Q: The target is the probable glycine cleavage system H protein from Candidatus Verstraetearchaeota.

Target sequence: MSDFIDVAGNLVKKDLKYAKTHEWIDLSTTPSKVGISDFAQRSLHDVVYADLPKVGQAVKRGLALCTLESIKAVAEVYSPVDGIVVEVNSELESKPELVNKDPYGSGWLVKLQVTGGTEGLLAAEEYSDLVRKQL

Starting nanobody sequence: EVQLVESGGGLVQPGGSLTLSCAASGFTFSEAYMAWYRQAPGKKRELVAFISDRGITYYMDSVKGRFTISRDNAKNSVYLQMNSLRAEDTAVYYCAADDPDTTEKSWGQGTLVTVSS

Here is the predicted structure of the unmutated complex.
Amino acid sequence: MSDFIDVAGNLVKKDLKYAKTHEWIDLSTTPSKVGISDFAQRSLHDVVYADLPKVGQAVKRGLALCTLESIKAVAEVYSPVDGIVVEVNSELESKPELVNKDPYGSGWLVKLQVTGGTEGLLAAEEYSDLVRKQL
Amino acid sequence: EVQLVESGGGLVQPGGSLTLSCAASGFTFSEAYMAWYRQAPGKKRELVAFISDRGITYYMDSVKGRFTISRDNAKNSVYLQMNSLRAEDTAVYYCAADDPDTTEKSWGQGTLVTVSS
């Protein structure tokens, strides 16, 4: 069975949860990885800088987690849940293009210890419908 | 005024134990996230352990199984039980409080832990 839903060339990874603002979280592990979707990275174009939060920073669902700078735009990434940042992807300091090349793998942004705010997250099928509507 | 006062630091031999305490005042303790950080000379301050208002805990990898964070909301206190101490645990330990709604952080003054033979 494929690990992805294909929405007009935009891949949606199964088994993740999604925010309406195009962040994903992997709740199957603790601490939980967070990144942006394939749809989001395609819309953003080449990422050249990631301004990641500090380890120990508290985050709240819907508030700014970090920023990504691309050749096209500066985008805020919002936390999909409440939690504490427990790890950041230090590879993005030298290889920010991993966000584009592997958004669901090596392009992860942070790991959170989740403390709450998981209500309203979308399953992959629900998020795929949202992506389809924005095309 | 938020106050966080650490105590319990000192000199201990490798393999020994210490209990750090942090007495809190000036905020609604039961609603705060509480944490212990440490800073060794020449190093960045790092998160050691965390406990949410609802008791969800986190530990850095190097202390898992050796350290235990706990809180007593009746006494407005958070504790760090440190067992099987190693030289690498030598640092100033800081109590921190986070308001999960505003992400504002408050710090104690620190208590020195020295692990040396």

A: Every structure and every effect on binding described here is computed rather than measured.

Q: Round 1 makes the nanobody replacements I56→V and K105→R. I56 rests against target Q113 and T115, and K105 hydrogen-bonds to the backbone of target G56. What happens?

A: Predicted binding is weaker, so the start remains the running best. The variant has no reliable pose. Valine may cover less of the target strand, or arginine may fit the backbone site poorly.

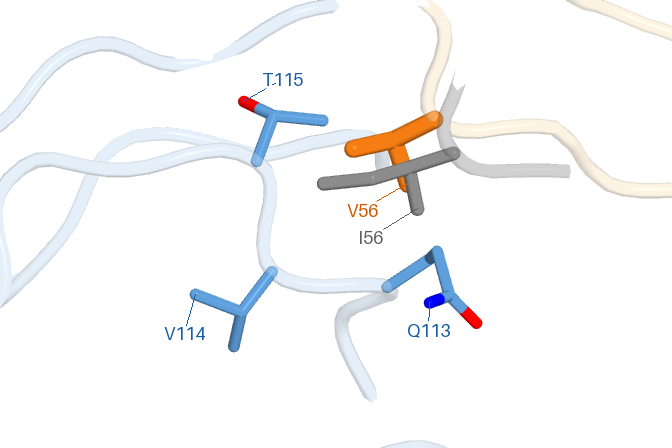
I56→V beside target Q113, V114 and T115, with the old side chain gray, the new one orange and target residues blue. These views use one predicted model apiece and draw its polar contacts as dashes; only those that persist from model to model count as bonds in the text.

Q: Round 2 tries R54→G and P100→V. Binder R54 has no steady contact, and P100 only grazes target K60.

A: This variant is predicted to bind much more weakly and cannot be placed with confidence. The old contacts do not explain that, though adding glycine and removing proline could loosen the binding loops.

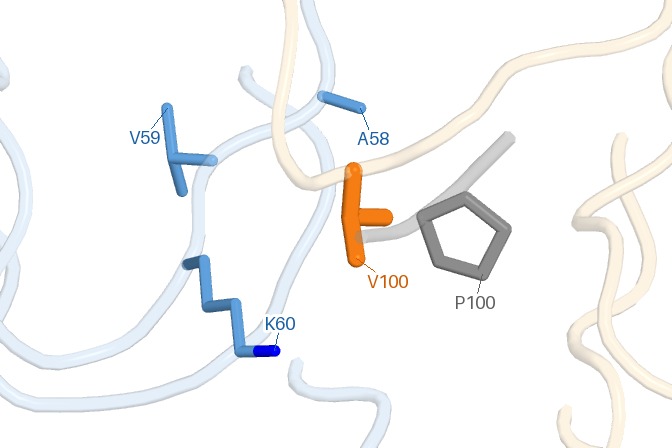
P100→V near target A58, V59 and K60.

Q: What about Y58→K and D98→E in round 3? Binder Y58 lies against target V86 and Q113, while D98 brushes target G56, A58 and I84.

A: Predicted binding is much weaker, with no trustworthy pose. Lysine lacks the ring's broad packing face, and the longer glutamate may crowd its site.

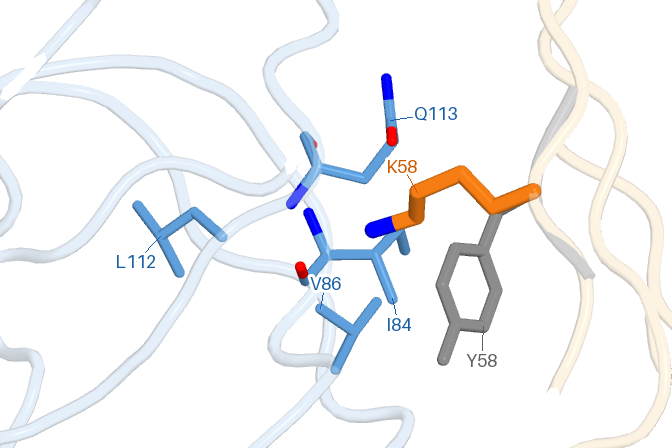
Y58→K overlaid on the earlier pose, near target I84, V86 and Q113.

Q: Round 4 pairs P100→N with T103→Y in the CDR3 loop. P100 lightly touches target K60, and T103 sits against target A58.

A: The pair is predicted to bind more weakly, and its placement is uncertain. The loop may miss proline's stiffness or have too little room for tyrosine.

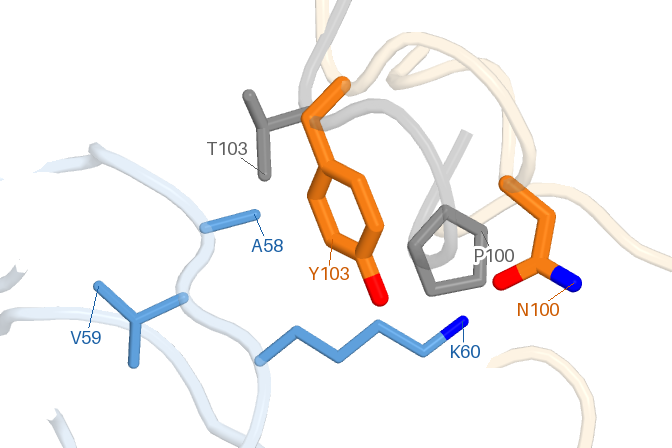
T103→Y and P100→N beside target A58, V59 and K60.

Q: Round 5 brings Y33→S and I56→T. Binder Y33 packs against target I84 and T115 and hydrogen-bonds to the latter; I56 contacts target Q113 and T115.

A: Predicted binding is about the same, and the start stays the running best. The pose changes, however: binder S33 has no steady contact, while T56 hydrogen-bonds to target D6 and meets target G9 and L11. The tie therefore does not show that the original site tolerates smaller side chains.

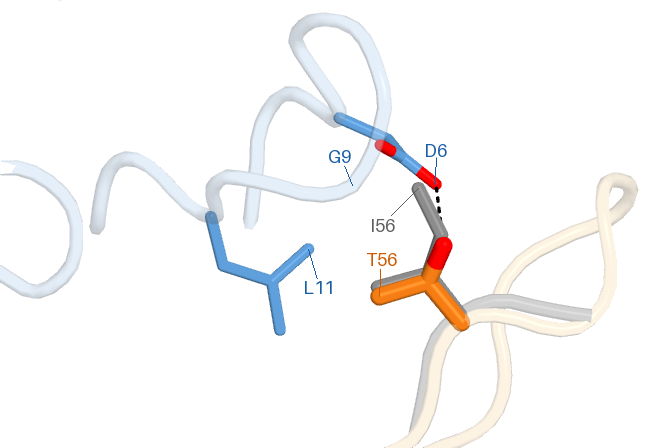
I56→T near target D6, G9 and L11, with the old binder overlaid on the variant's pose.

Q: Round 6 makes D101→G and T103→L. Binder D101 forms a salt bridge with target K60, and T103 contacts target A58. How does it fare?

A: It is predicted to bind more tightly and becomes the running best, carrying both replacements forward. Neither new residue has a steady target contact, so their contacts do not explain the gain. An exposed salt bridge is often worth little, since water competes for both charges, and glycine may let the loop settle more comfortably.

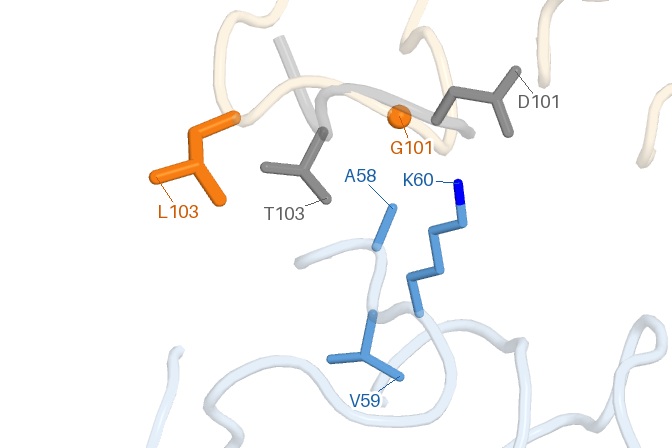
T103→L and D101→G near target A58, V59 and K60.

Q: Round 7 adds Y33→M and D98→N. Binder Y33 now lies against target A58 and T115, still hydrogen-bonding to T115, and D98 skims target G56 and A58.

A: Predicted binding is much weaker than for the running best, and no dependable pose emerges. Methionine lacks tyrosine's ring and hydroxyl, while asparagine removes a charge that may help organize CDR3. Either could be responsible.

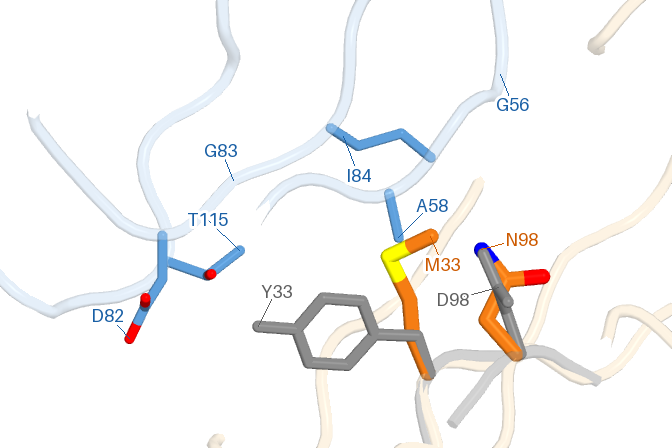
Y33→M and D98→N overlaid on the earlier pose, near target G56, A58, I84 and T115.

Q: In round 8, Y58→H and K105→T alter the ring against target V86 and Q113 and the lysine bonded to the backbone of target G56. What follows?

A: The variant is predicted to bind much more weakly, and its contacts are unresolved. Histidine is smaller and more polar than tyrosine, and threonine is probably too short to reach that backbone.

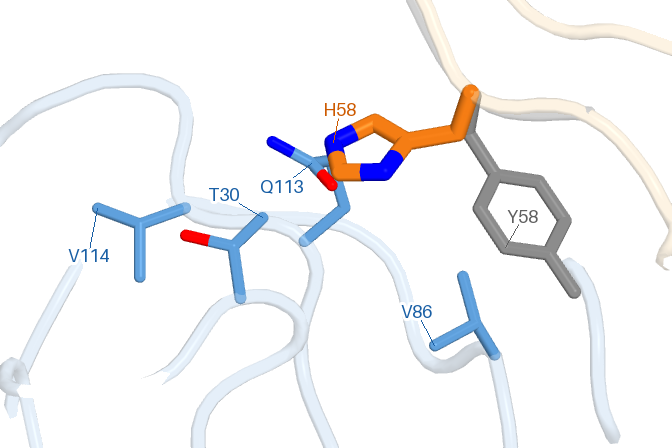
Y58→H overlaid on the earlier pose, near target T30, V86 and Q113.

Q: Round 9 tries R54→N and L103→K. Binder R54 only grazes target T115, and L103 has no steady partner.

A: Predicted binding is stronger, and both replacements enter the running best. Binder N54 hydrogen-bonds to the backbone of target T115, and K103 leans against target Q57. A short amide may meet that backbone more readily than a long, flexible arginine, though the gain could come from either replacement.

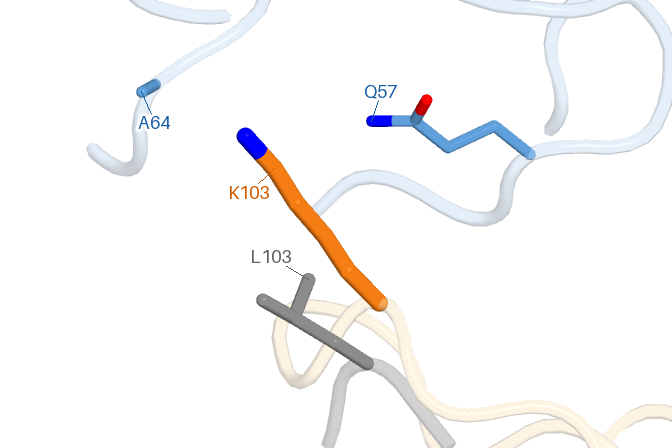
L103→K beside target Q57 and A64.

Q: Round 10 combines S52→G, G101→K and K103→L. Binder S52 contacts target T115, G101 brushes target A58, V59, K60 and L63, and K103 rests on target Q57.

A: This design is predicted to bind more tightly and takes over as the running best. Binder G52 and K101 have no steady contacts, but L103 now packs against target A58, V59 and K60, and the backbone of binder P100 gains a hydrogen bond to target K60. Leucine suits the nonpolar parts of that stretch. Since it made no steady contact in round 6, its fit probably depends on the surrounding residues.

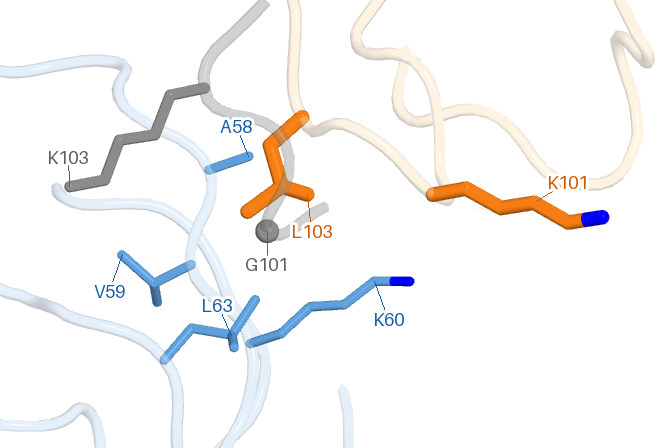
K103→L and G101→K near target A58, V59, K60 and L63, with the old binder overlaid on the variant's pose.

Q: Round 11 makes D98→Y and P100→L. Binder D98 now sits against target A58, and P100 has its backbone bond to target K60.

A: Predicted binding is much weaker, without a credible pose. Tyrosine may be too bulky here, and leucine may not hold the backbone in the shape that bond needs.

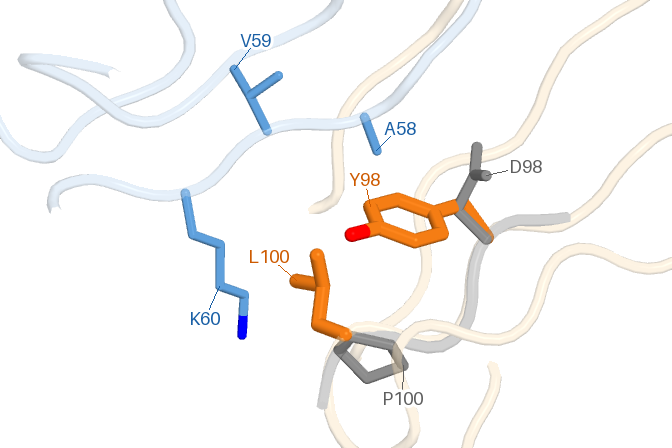
D98→Y and P100→L overlaid on the earlier pose, near target A58, V59 and K60.

Q: And D98→P with P100→E in round 12, starting from the same contacts with target A58 and K60?

A: That variant is predicted to bind much more weakly. It adopts a different pose, in which neither new residue steadily touches the target. Moving the proline plausibly reshapes CDR3.

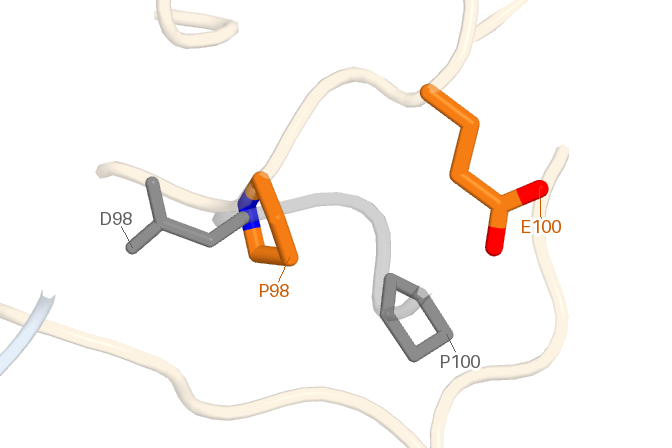
D98→P and P100→E, with the old binder overlaid on the variant's pose.

Q: Round 13 tries Y33→T, D98→Y and K105→S. Binder Y33 and D98 both touch target A58, Y33 also packs and bonds with target T115, and K105 bonds to the backbone of target G56.

A: Predicted binding is much weaker, and the nanobody cannot be placed reliably. Threonine and serine can donate hydrogen bonds but may fall short of these partners, and tyrosine may again disturb the loop.

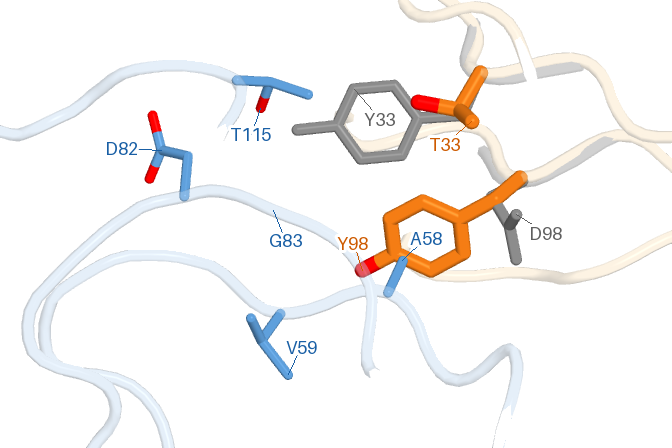
Y33→T and D98→Y overlaid on the earlier pose, near target A58, V59, D82 and T115.

Q: Round 14 uses Y58→Q and K105→Q, where the binder packs against target V86 and Q113 and bonds to target G56, respectively. How does glutamine do?

A: The pair is predicted to bind much more weakly, with no clear pose. Glutamine keeps some reach but offers neither an aromatic face nor a positive charge, and either loss could matter.

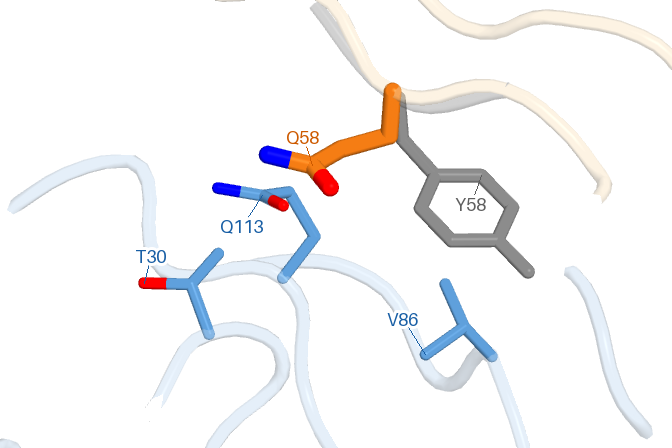
Y58→Q overlaid on the earlier pose, near target T30, V86 and Q113.

Q: Round 15 makes Y58→V and K101→Q. Binder Y58 covers target V86 and Q113, while K101 has no steady contact.

A: Predicted binding is much weaker, and the new contacts are uncertain. Losing the ring is the likelier cause, since valine is hydrophobic but short, although an effect from binder position 101 cannot be excluded.

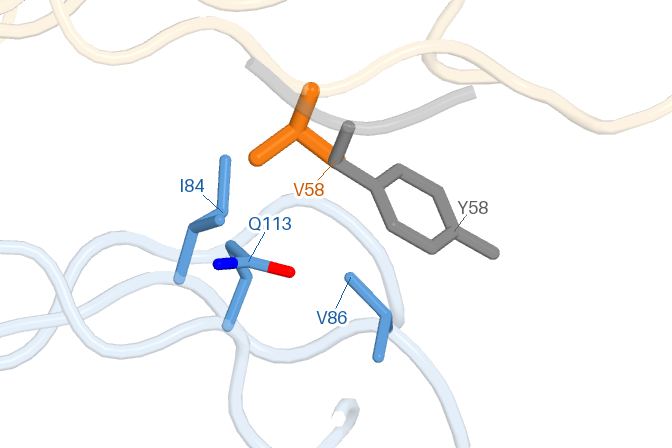
Y58→V beside target I84, V86 and Q113.

Q: Round 16 combines Y58→T, D98→F and K105→S. The tyrosine meets target V86 and Q113, the aspartate target A58, and the lysine the backbone of target G56.

A: The combination is predicted to bind much more weakly and yields no convincing pose. Lost packing, crowding and a missing hydrogen bond could all contribute.

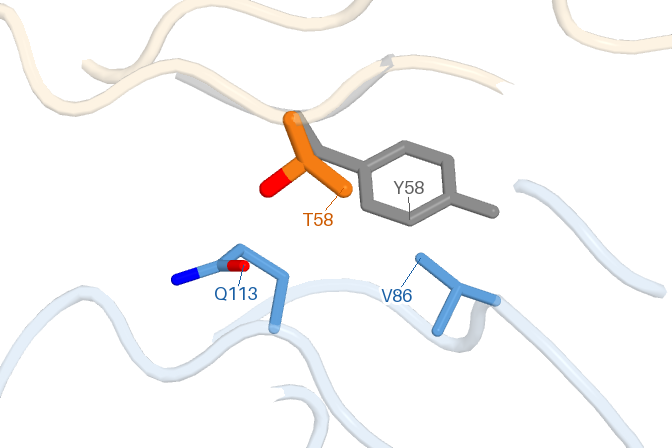
Y58→T overlaid on the earlier pose, near target V86 and Q113.

Q: Round 17 tries Y58→I and L103→G. Binder Y58 rests on target V86 and Q113, and L103 on target A58, V59 and K60.

A: Predicted binding is much weaker, so the running best stands. The pose is unresolved, but branched isoleucine may be a poor substitute for a flat ring, and glycine leaves no side chain to pack.

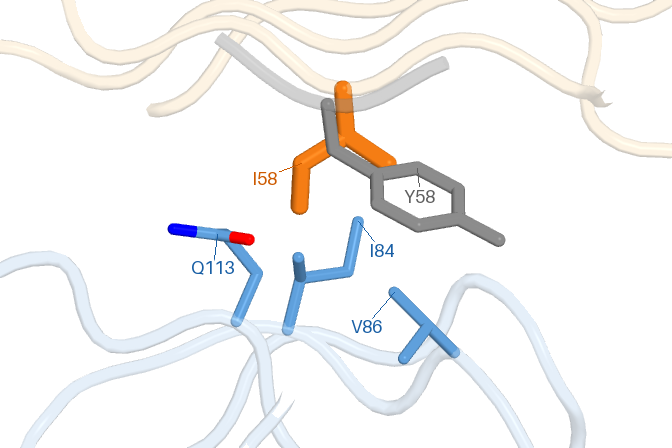
Y58→I beside target I84, V86 and Q113.

Q: Which design is best overall?

A: The one from round 10, which differs from the start by S52→G, R54→N, D101→K and T103→L. It is predicted to bind much more tightly than the start, with a confidently modelled interface.

Its sequence: EVQLVESGGGLVQPGGSLTLSCAASGFTFSEAYMAWYRQAPGKKRELVAFIGDNGITYYMDSVKGRFTISRDNAKNSVYLQMNSLRAEDTAVYYCAADDPKTLEKSWGQGTLVTVSS

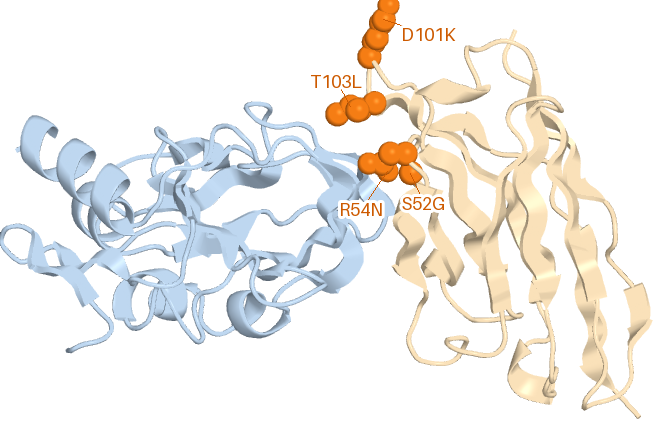
The whole final complex, with the target pale blue, the binder pale orange and the side chains that differ from the start as orange spheres.

Q: What does this target want from a binder?

A: The predictions favor aromatic and hydrophobic side chains across its strands. Binder Y58 covers target V86 and Q113, while binder Y33, F50 and I56 surround target T115, with Y33 adding a hydrogen bond. Binder L47 meets target V55, and binder L103 lies along target A58 to K60.

They also favor hydrogen-bonding side chains that reach exposed backbone: binder Y37 and K105 at target G56, and binder N54 at target T115. In CDR3 they favor keeping the short D98 and rigid P100, whereas the salt bridge from binder position 101 appears dispensable.

The predictions argue against replacing binder Y58, D98, P100 or K105, as every variant that does so has weaker predicted binding. Variants lacking binder Y33 either lose a reliable pose or adopt another. All these replacements come in combinations, so each position's own share remains an inference.